Antibody Fv variants against a surface-adhesin protein E-like domain

The target was the surface-adhesin protein E-like domain-containing protein from a Betaproteobacteria bacterium.

Target (residues unprefixed): MKKLCALALLLTVHGAQADWVALAEQNGATFYIDLQTVTGSGELRQVWEMMDMPQPDAEGVRSVRFQMEYDCKGKRSRGLEMLAFADSMSAGKELARLGEDPEGWEDIESGSLYDKRLRAACGK

Starting Fv (heavy chain H:, light chain L:, each numbered sequentially): VH: QVQLQQSGAELVKPGASVKLSCKASGYFFQYQSMNWVRQRPEQGLEWIGWIKPSGNDIQYNEKFKGKATLTTDTSSSTAYMQLSRLTSEDSAVYFCARYHLRDQTIYWGQGTLVTVSA VL: DIVMTQSPATLSVTPGDRVSLSCRASQSIGTTLHWYQQKSHESPRLLIKYASTLISGIPSRFSGSGSGSDFTLSINSVEPEDVGVYYCQNDGNGTWTFGAGTKLELK

Backbone model:
């Protein structure tokens, strides 16, 4: 019974209450990262991020939560999953859920917003 | 890099049909709606409709129902618009446009000129 | 049906002028108003979204204001490269409605 309680506590920390840290704003959206969700080894890291918009877009989307994978040495990124929500901060109705972006890896320019996100996920 | 690449110019006869394409690139392209817009010579922008690439969700401007048919091929990240029963009123540049998640802005294709001439 | 009315239809300016372009919606649209620039033989380009949010990469001489039904695009010092047509657009309810445009030209 103690093992289940300890496992539930760890899952509760990661699943019940995300620790969203604001990284930047771009074009009215605020970008967040949950560093508690960082996984991976070697040069690869996976992490959950979120975009929060001050107003719903034309499709009714107010926020987007997505899992990214970063190649820390190669300075590349790709999207693994995306969830769109009707309310701020991943709240409300889930409007869409998409899997891995078929375009695959894309290079990250130094100094870009994606570079800032990569550095956060890679611990630099 | 070109975010939306449209097919080349079309010269067609009245009564024909034409199928235009718009190939998208970028993160999570499967979610965001593809919009289509007409611009006739020396005139403003007219919204035709949108289609979501991952589903059967389509919205047409009522003016273009029966004229335009929107489809997608998600395996090639391409949206299509077929224009039917063309007349000289359909001579225009046709744009695709889509919100780009990664860049937090809307991108427009370069436009496809359709000329309907006897 | 929402109608977007832009004025003036044409604005002739000298580089360095401060200009304002008007867009009026036929009913309240909150801040769901976007501004585009279209240069001759080019695709439209988004300048401002949600009335006042300047898009990254757009020069800071552009600004937007307004809410409800009255909106303004301002250029605080016009450059020769700003020549083109400016459109306002509402995309509430998932449909797009454009104004007729304001043509900005040099004297």
């Amino acid at each position: 019974m103690k093992k289940l309680c300890a496992l539930a506590l760890l899952l509760t920390v990661h699943g019940a209450q995300a620790d969203w840290v604001a990284l930047a704003e771009q074009n009215g959206a605020t970008f967040y990262i949950d560093l508690q969700t960082v996984t991976g080894s070697g040069e690869l890291r996976q992490v959950w991020e979120m975009m929060d918009m001050p107003q719903p877009d034309a499709e009714g989307v107010r926020s987007v939560r997505f899992q990214m994978e970063y190649d820390c040495k190669g300075k590349r990124s790709r999207g693994l999953e995306m969830l769109a929500f009707a309310d701020s901060m991943s709240a409300g109705k889930e409007l869409a859920r998409l899997g891995e972006d078929p375009e695959g890896w894309e290079d990250i320019e130094s100094g870009s917003l994606y570079d800032k996100r990569l550095r956060a996920a890679c611990g630099k | 890099q070109v975010q939306l690449q449209q097919s080349g110019a079309e010269l067609v006869k009245p009564g024909a049909s034409v199928k235009l394409s718009c190939k998208a690139s970028g993160y999570f392209f499967q979610y965001q709606s593809m919009n289509w817009v007409r611009q006739r010579p020396e005139q403003g922008l007219e919204w035709i409709g949108w289609i979501k690439p991952s589903g059967n969700d389509i919205q047409y401007n009522e003016k273009f129902k029966g004229k335009a048919t929107l489809t997608t091929d998600t395996s090639s990240s391409t949206a299509y618009m077929q224009l039917s029963r063309l007349t000289s009123e359909d001579s225009a540049v046709y744009f695709c446009a889509r919100y780009h998640l990664r860049d937090q802005t809307i991108y427009w294709g370069q436009g496809t000129l359709v000329t309907v001439s006897a | 049906d929402i109608v977007m009315t832009q004025s003036p239809a044409t604005l002739s300016v000298t580089p360095g002028d401060r200009v304002s372009l008007s867009c009026r919606a036929s009913q309240s649209i909150g801040t769901t108003l976007h501004w585009y620039q279209q240069k001759s033989h080019e695709s439209p380009r988004l300048l401002i979204k949600y009335a006042s949010t300047l898009i990254s990469g757009i020069p800071s001489r552009f600004s937007g204001s307004g809410s409800g039904s009255d909106f303004t695009l301002s250029i605080n010092s016009v450059e020769p490269e700003d020549v083109g047509v400016y459109y306002c657009q509402n995309d509430g309810n998932g449909t797009w409605t454009f104004g007729a445009g304001t043509k900005l030209e040099l004297k």

All structures and changes in binding described here were predicted, not measured.

1. H:p.Tyr27Arg, H:p.Leu101Ile and L:p.Gly94Asp left predicted binding unchanged, so the starting design remained the template. In CDR-H1, H:Arg27 traded a backbone hydrogen bond to Asp101 for packing there and a salt bridge with Glu106. In CDR-H3, H:Ile101 added Val64 to the Met51 contact, while L:Asp94 found no steady partner. H:Phe28 lost Gly79, Glu81 and Met82, perhaps cancelling the gains.

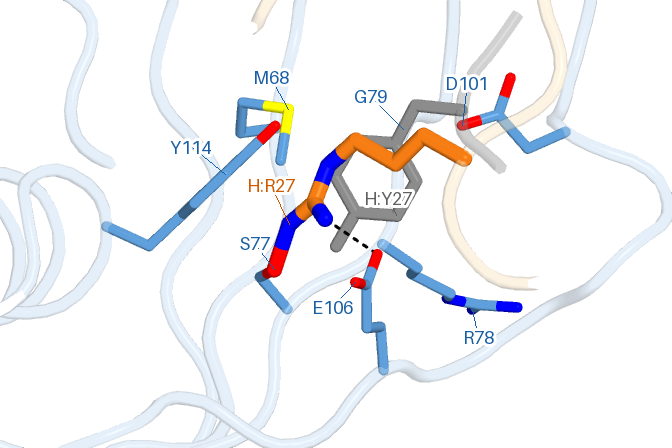
H:p.Tyr27Arg near Asp101 and Glu106, with the old side chain gray, the new one orange and target residues blue. Each close-up shows one of several predicted models, with close polar atoms joined by dashes; some don't hold up in repeat predictions, and the text doesn't count them.

2. With H:p.Phe28Thr, H:p.Tyr31Gln and H:p.Ser33Arg, the variant ranked far worse and could not be placed reliably on the target. In the template, H:Phe28 lay against Phe66, Gly79, Glu81 and Met82, H:Tyr31 covered Val61, Met82, Ala84, Ala96 and Leu98, and H:Ser33 hydrogen-bonded to Glu59. Removing two aromatic rings from this largely nonpolar surface was the likely cost, though no substitution was isolated.

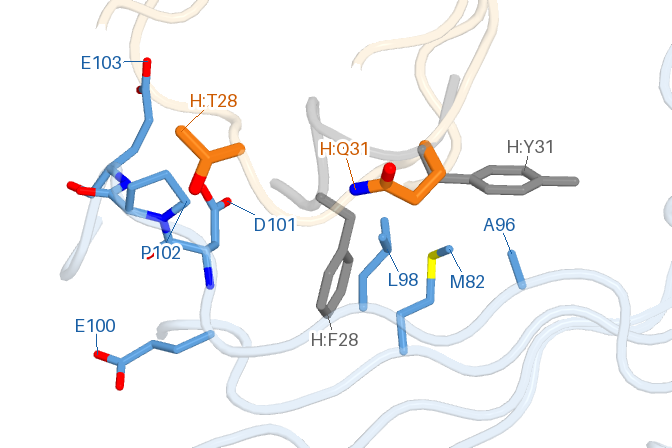
H:p.Phe28Thr and H:p.Tyr31Gln laid onto the template's pose, near Met82, Ala96 and Leu98.

3. H:p.Tyr27Gln alone improved predicted binding and became the template. The tyrosine had offered only its backbone, to Asp101, whereas the slimmer, polar glutamine rested against Glu106. H:Arg102 gained a salt bridge with Asp101, although H:Asp103 lost a backbone hydrogen bond to Gln26 and H:Gln104 stopped packing against Asn27. The benefit may have come partly from this rearrangement.

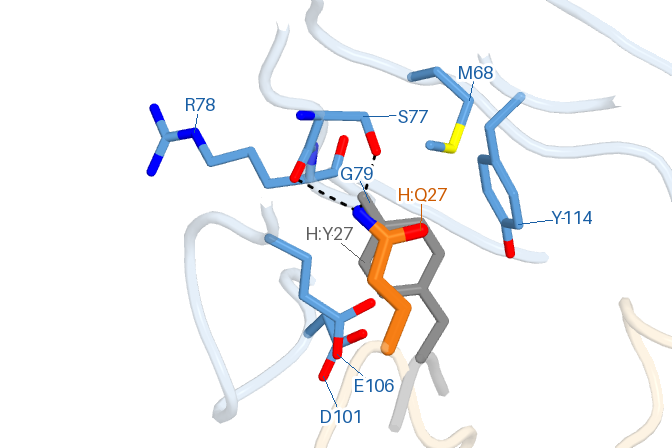
H:p.Tyr27Gln near Asp101 and Glu106.

4. The combination of H:p.Ile58Thr, H:p.Leu101Ile and H:p.Arg102Ile came out far ahead in the prediction and was carried forward. H:Ile102 gave up the arginine's salt bridge with Asp101 but extended its packing from Phe66 to Val64 and Met82. H:Ile101 shifted from Met51, Val64 and Met82 to Val61 and Val64, and position 58 in CDR-H2 had no steady contact either way. H:Phe28 also gained Phe66. Branched hydrocarbon side chains plausibly suited these nonpolar strand residues better than a charge did, but the credit belonged to the set.

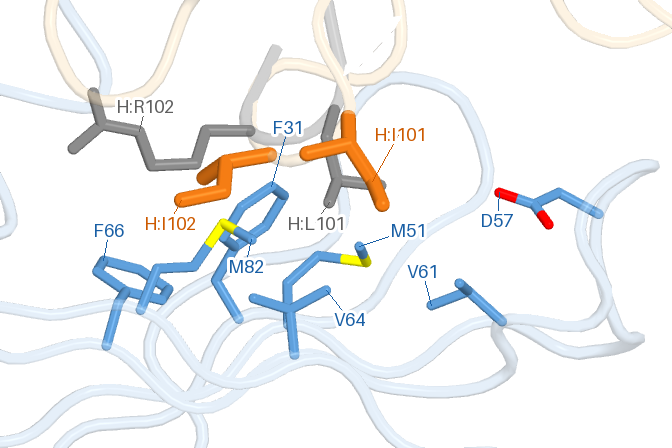
H:p.Arg102Ile and H:p.Leu101Ile among Val61, Val64, Phe66 and Met82.

5. H:p.Phe28Leu, H:p.Lys52Arg and H:p.Asp103Ser sharply reduced predicted binding. H:Phe28 had spanned Phe66, Gly79 through Met82, Leu98 and Asp101; leucine kept only Asp101 and picked up Tyr114. H:Ser103 retained the backbone hydrogen bond to Asn27 but lost the aspartate's hydrogen bond and packing with Tyr114. H:Arg52 preserved the salt bridge with Glu59, making the other two substitutions likelier causes.

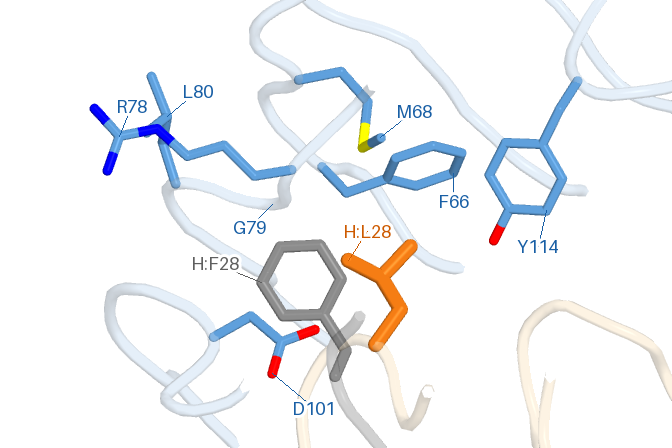
H:p.Phe28Leu near Phe66, Gly79, Asp101 and Tyr114.

6. H:p.Ile101Val, H:p.Thr105Asp and L:p.Lys49Gln ranked level with the template, which was kept. H:Val101 held Val64 and exchanged Val61 for Met82, so a smaller branched residue apparently still served. H:Asp105 only grazed Asn27, as threonine had, and the framework residue L:Gln49 kept the hydrogen bond to Asn27's backbone while losing the packing.

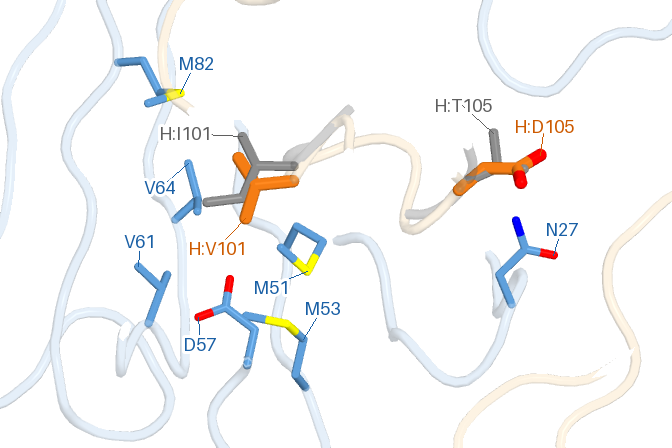
H:p.Ile101Val and H:p.Thr105Asp, with Val61, Val64, Met82 and Asn27.

7. A variant carrying H:p.Gly26Phe, H:p.Asp103Ala and L:p.Ile55Val fell far behind in the prediction. H:Phe26 made only the backbone hydrogen bond to Glu106 that glycine had made. H:Ala103, with no carboxylate to accept a hydrogen bond, lost Tyr114. In CDR-L2, the shorter L:Val55 scarcely reached Asn27 and L:Thr53 lost it, while H:Ile102 lost Met82. The shared loss of Tyr114 with variant 5 suggested that H:Asp103 mattered, without proving it.

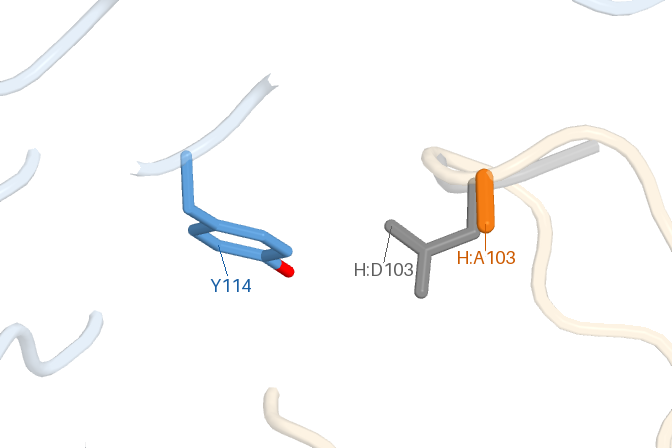
H:p.Asp103Ala beside Tyr114.

8. On its own, H:p.Phe28Leu ranked worse. Leucine held on to Asp101 but left Phe66, Gly79 through Met82 and Leu98, and the adjacent H:Gln27 lost Met68, Ser77 and Arg78. A broad, flat ring probably covered this strand surface in a way leucine could not. The drop was smaller than in variant 5, implying that the other substitutions there had added to the cost.

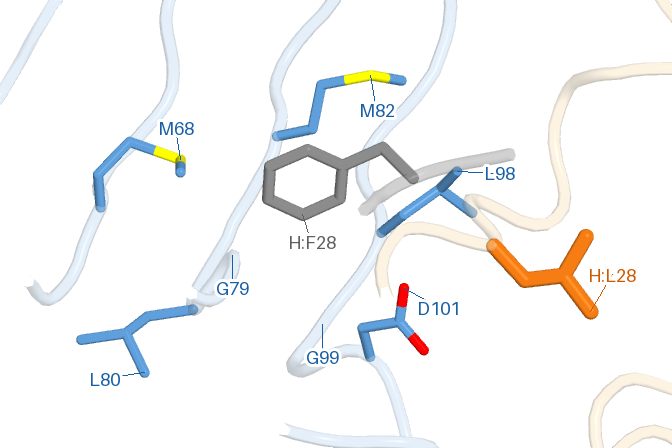
H:p.Phe28Leu near Gly79, Met82, Leu98 and Asp101.

9. Predicted binding was greatly reduced by H:p.Phe28Val, H:p.Ile101Val and H:p.Ile102Tyr, and no trustworthy pose emerged. Valine at 101 had been tolerated in variant 6, which pointed toward the other two. Valine could hardly fill the space of H:Phe28, and tyrosine may have crowded the site among Val64, Phe66 and Met82.

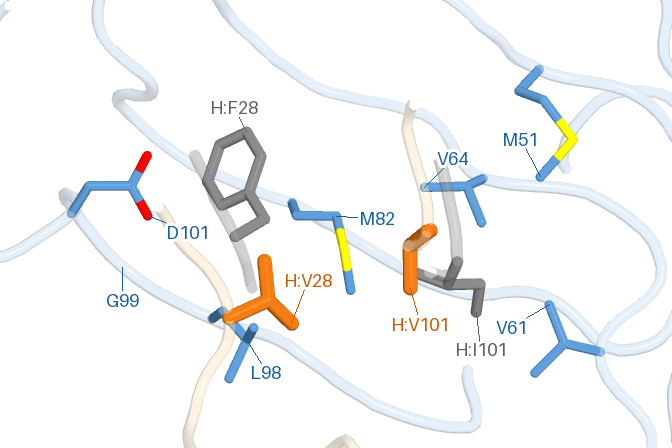
H:p.Phe28Val and H:p.Ile101Val laid onto the template's pose, near Val61, Val64, Met82 and Leu98.

10. H:p.Phe28Leu, H:p.Ile102Phe and H:p.Asp103Val also ranked far worse, with the binding orientation left uncertain. Since leucine at 28 alone had cost less, the ring at 102, the removal of the carboxylate that bonded to Tyr114, or both presumably deepened the loss.

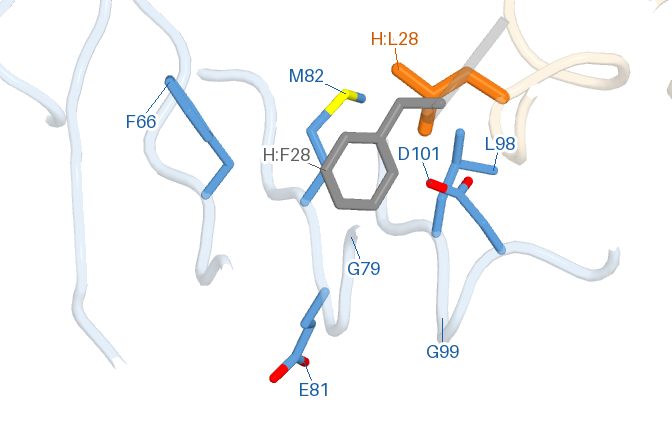
H:p.Phe28Leu laid onto the template's pose, near Phe66, Met82 and Leu98.

11. H:p.Gln30Asn made no appreciable difference to predicted binding and was not kept. Neither amide contacted the target steadily, so shortening this CDR-H1 side chain probably had little to disturb.

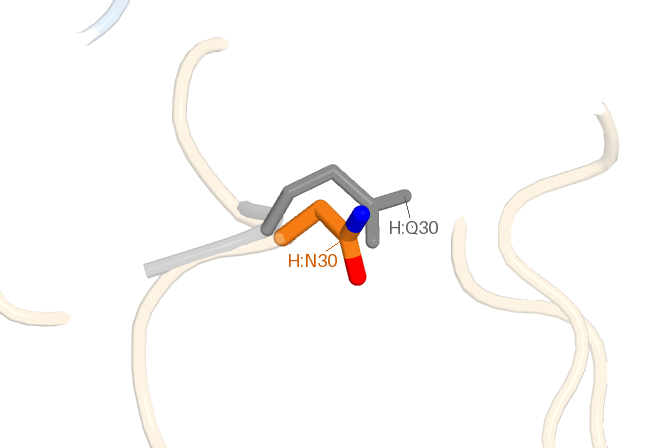
H:p.Gln30Asn, with no target residue close enough to draw.

12. H:p.Phe28Met came out behind in the prediction. Methionine retained only Met82 from the ring's many partners and lost the backbone hydrogen bond to Asp101. H:Gln27 again let go of Met68, Ser77 and Arg78. As with leucine, hydrophobicity alone seemed insufficient, and the ring may also have steadied the surrounding loop.

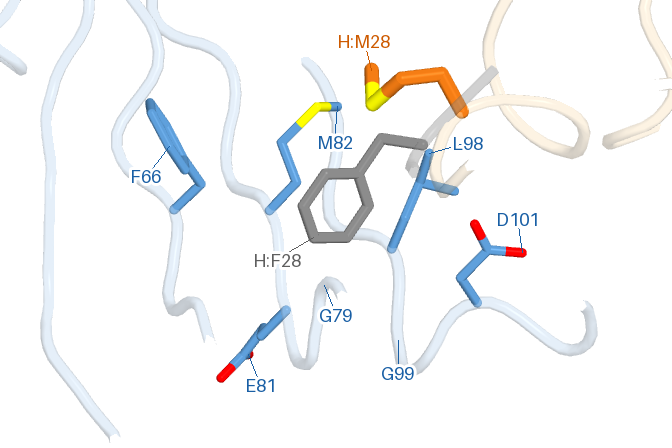
H:p.Phe28Met near Phe66, Gly79, Met82 and Asp101.

13. After L:p.Ile55Leu, predicted binding was unchanged and the template stayed. Leucine lay against Asn27 just as isoleucine had, although L:Thr53 lost that contact. Side chains of this size appeared interchangeable here.

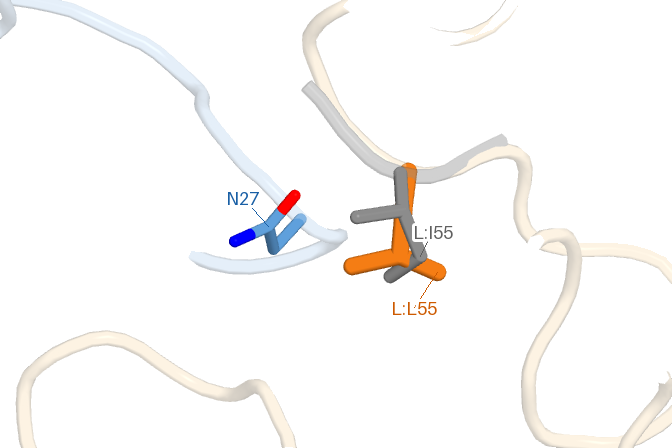
L:p.Ile55Leu beside Asn27.

14. H:p.Gln27Tyr, L:p.Thr53Ile and L:p.Gly92Leu ranked about the same as the template and were set aside. The restored tyrosine merely brushed Asp101, giving up glutamine's packing with Met68, Arg78 and Glu106 and its hydrogen bond to Ser77's backbone. L:Ile53 added Gly28 to its Asn27 contact, and L:Leu92 in CDR-L3 had no steady partner. Either the light chain compensated, or glutamine's advantage in variant 3 depended on the earlier CDR-H3.

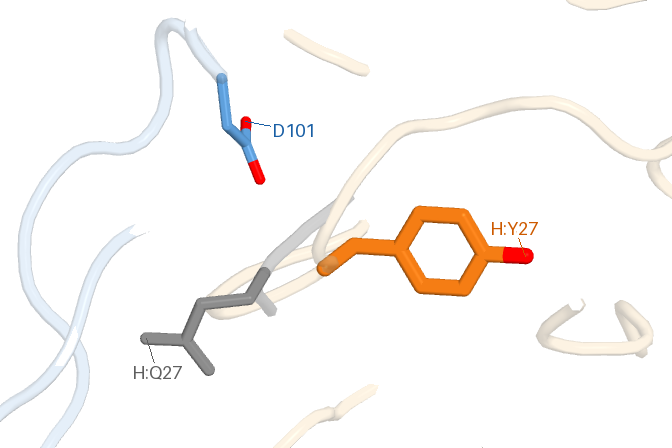
H:p.Gln27Tyr near Asp101, with the old binder laid onto the new pose.

15. With H:p.Ile102Met, L:p.Thr53Ile and L:p.Ile55Leu, predicted binding held steady, as did the template. H:Met102 kept Phe66 but lost Val64 and Met82, L:Ile53 moved from Asn27 to Pro54, and L:Leu55 stayed on Asn27. New contacts from H:Gln104 to Ala29 and L:Tyr50 to Gln55 may have balanced the losses. Position 102 thus seemed to accept a flexible nonpolar chain too.

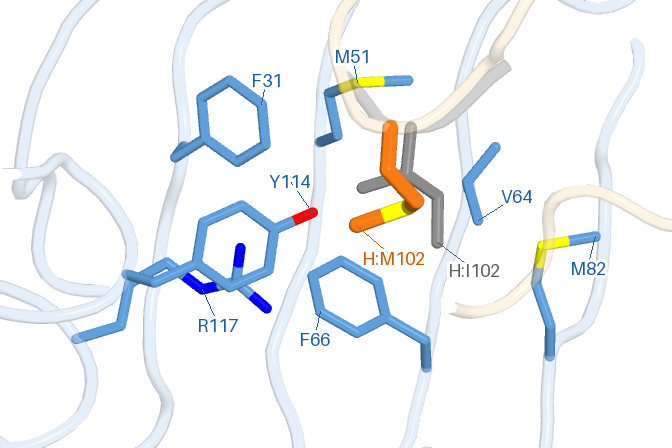
H:p.Ile102Met among Val64, Phe66 and Met82.

16. H:p.Gln27Thr, L:p.Lys49Phe and L:p.Asn93Tyr ranked better and formed the new template. The substituted residues' own contacts did not explain this: H:Thr27 kept only Met68, L:Phe49 lost the hydrogen bond to Asn27 and hardly met it, and position 93 had no steady contact before or after. The gain may have been indirect, since H:Tyr99 now packed against and hydrogen-bonded to Asp57, and the backbone of H:Gln104 bonded to Asn27.

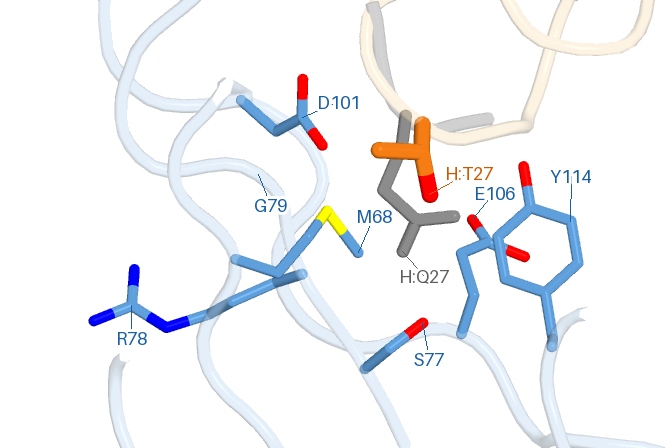
H:p.Gln27Thr near Met68, Arg78 and Glu106.

17. H:p.Thr27Ile, H:p.Phe28Thr and H:p.Ile101Gly reduced predicted binding by a wide margin. H:Ile27 left Met68, H:Thr28 only skimmed Gly79 and Asp101, and H:Gly101, lacking a side chain, abandoned Met53, Val61 and Val64. H:Ile102 also lost Met82. Thinning the nonpolar packing of both heavy-chain loops at once probably accounted for the fall.

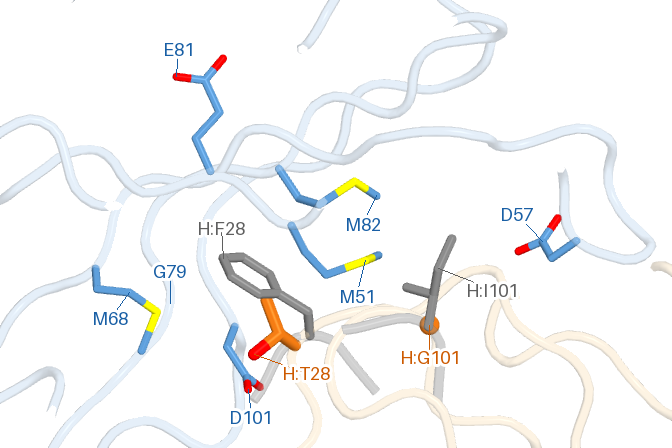
H:p.Phe28Thr and H:p.Ile101Gly, with Met51, Gly79, Met82 and Asp101.

Variant 16 was the best overall, with a confidently modelled interface and predicted binding far better than at the start. It carried H:p.Tyr27Thr, H:p.Ile58Thr, H:p.Leu101Ile, H:p.Arg102Ile, L:p.Lys49Phe and L:p.Asn93Tyr.

Final Fv: VH: QVQLQQSGAELVKPGASVKLSCKASGTFFQYQSMNWVRQRPEQGLEWIGWIKPSGNDTQYNEKFKGKATLTTDTSSSTAYMQLSRLTSEDSAVYFCARYHIIDQTIYWGQGTLVTVSA VL: DIVMTQSPATLSVTPGDRVSLSCRASQSIGTTLHWYQQKSHESPRLLIFYASTLISGIPSRFSGSGSGSDFTLSINSVEPEDVGVYYCQNDGYGTWTFGAGTKLELK

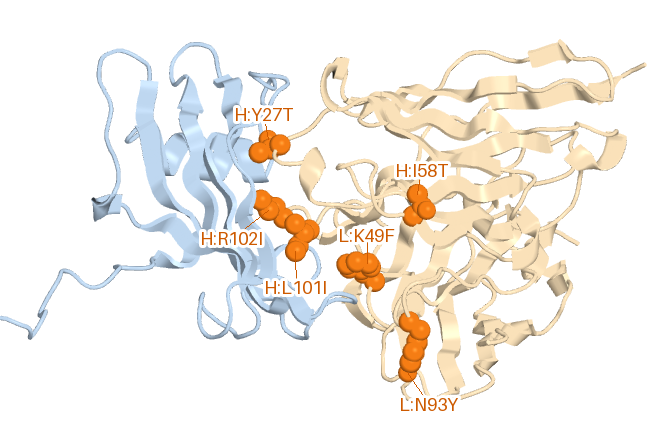
The final complex, with the target pale blue, the binder pale orange and side chains differing from the start as orange spheres.

The predictions favored a binder that covered the target's nonpolar strands with CDR-H1 and CDR-H3. The clearest requirement was the aromatic ring of H:Phe28, lying across Phe66, Gly79 through Met82 and Leu98, with H:Tyr31 nearby on Met82 and Ala96. Medium-sized nonpolar side chains suited H:101 and H:102 around Val64 and Phe66: isoleucine at both, with valine tolerated at 101 and methionine at 102. Polar contacts ringed this core, including H:Asp103 with Tyr114, H:Tyr99 with Asp57 and H:Lys52 with Glu59, while isoleucine or leucine at L:55 rested on Asn27. H:27 was more permissive, with glutamine or threonine in the improved variants.

The predictions argued most firmly against replacing H:Phe28, even with leucine or methionine. Glycine at H:101, aromatic rings at H:102 and loss of H:Asp103 also looked unfavorable, but each appeared only alongside other substitutions.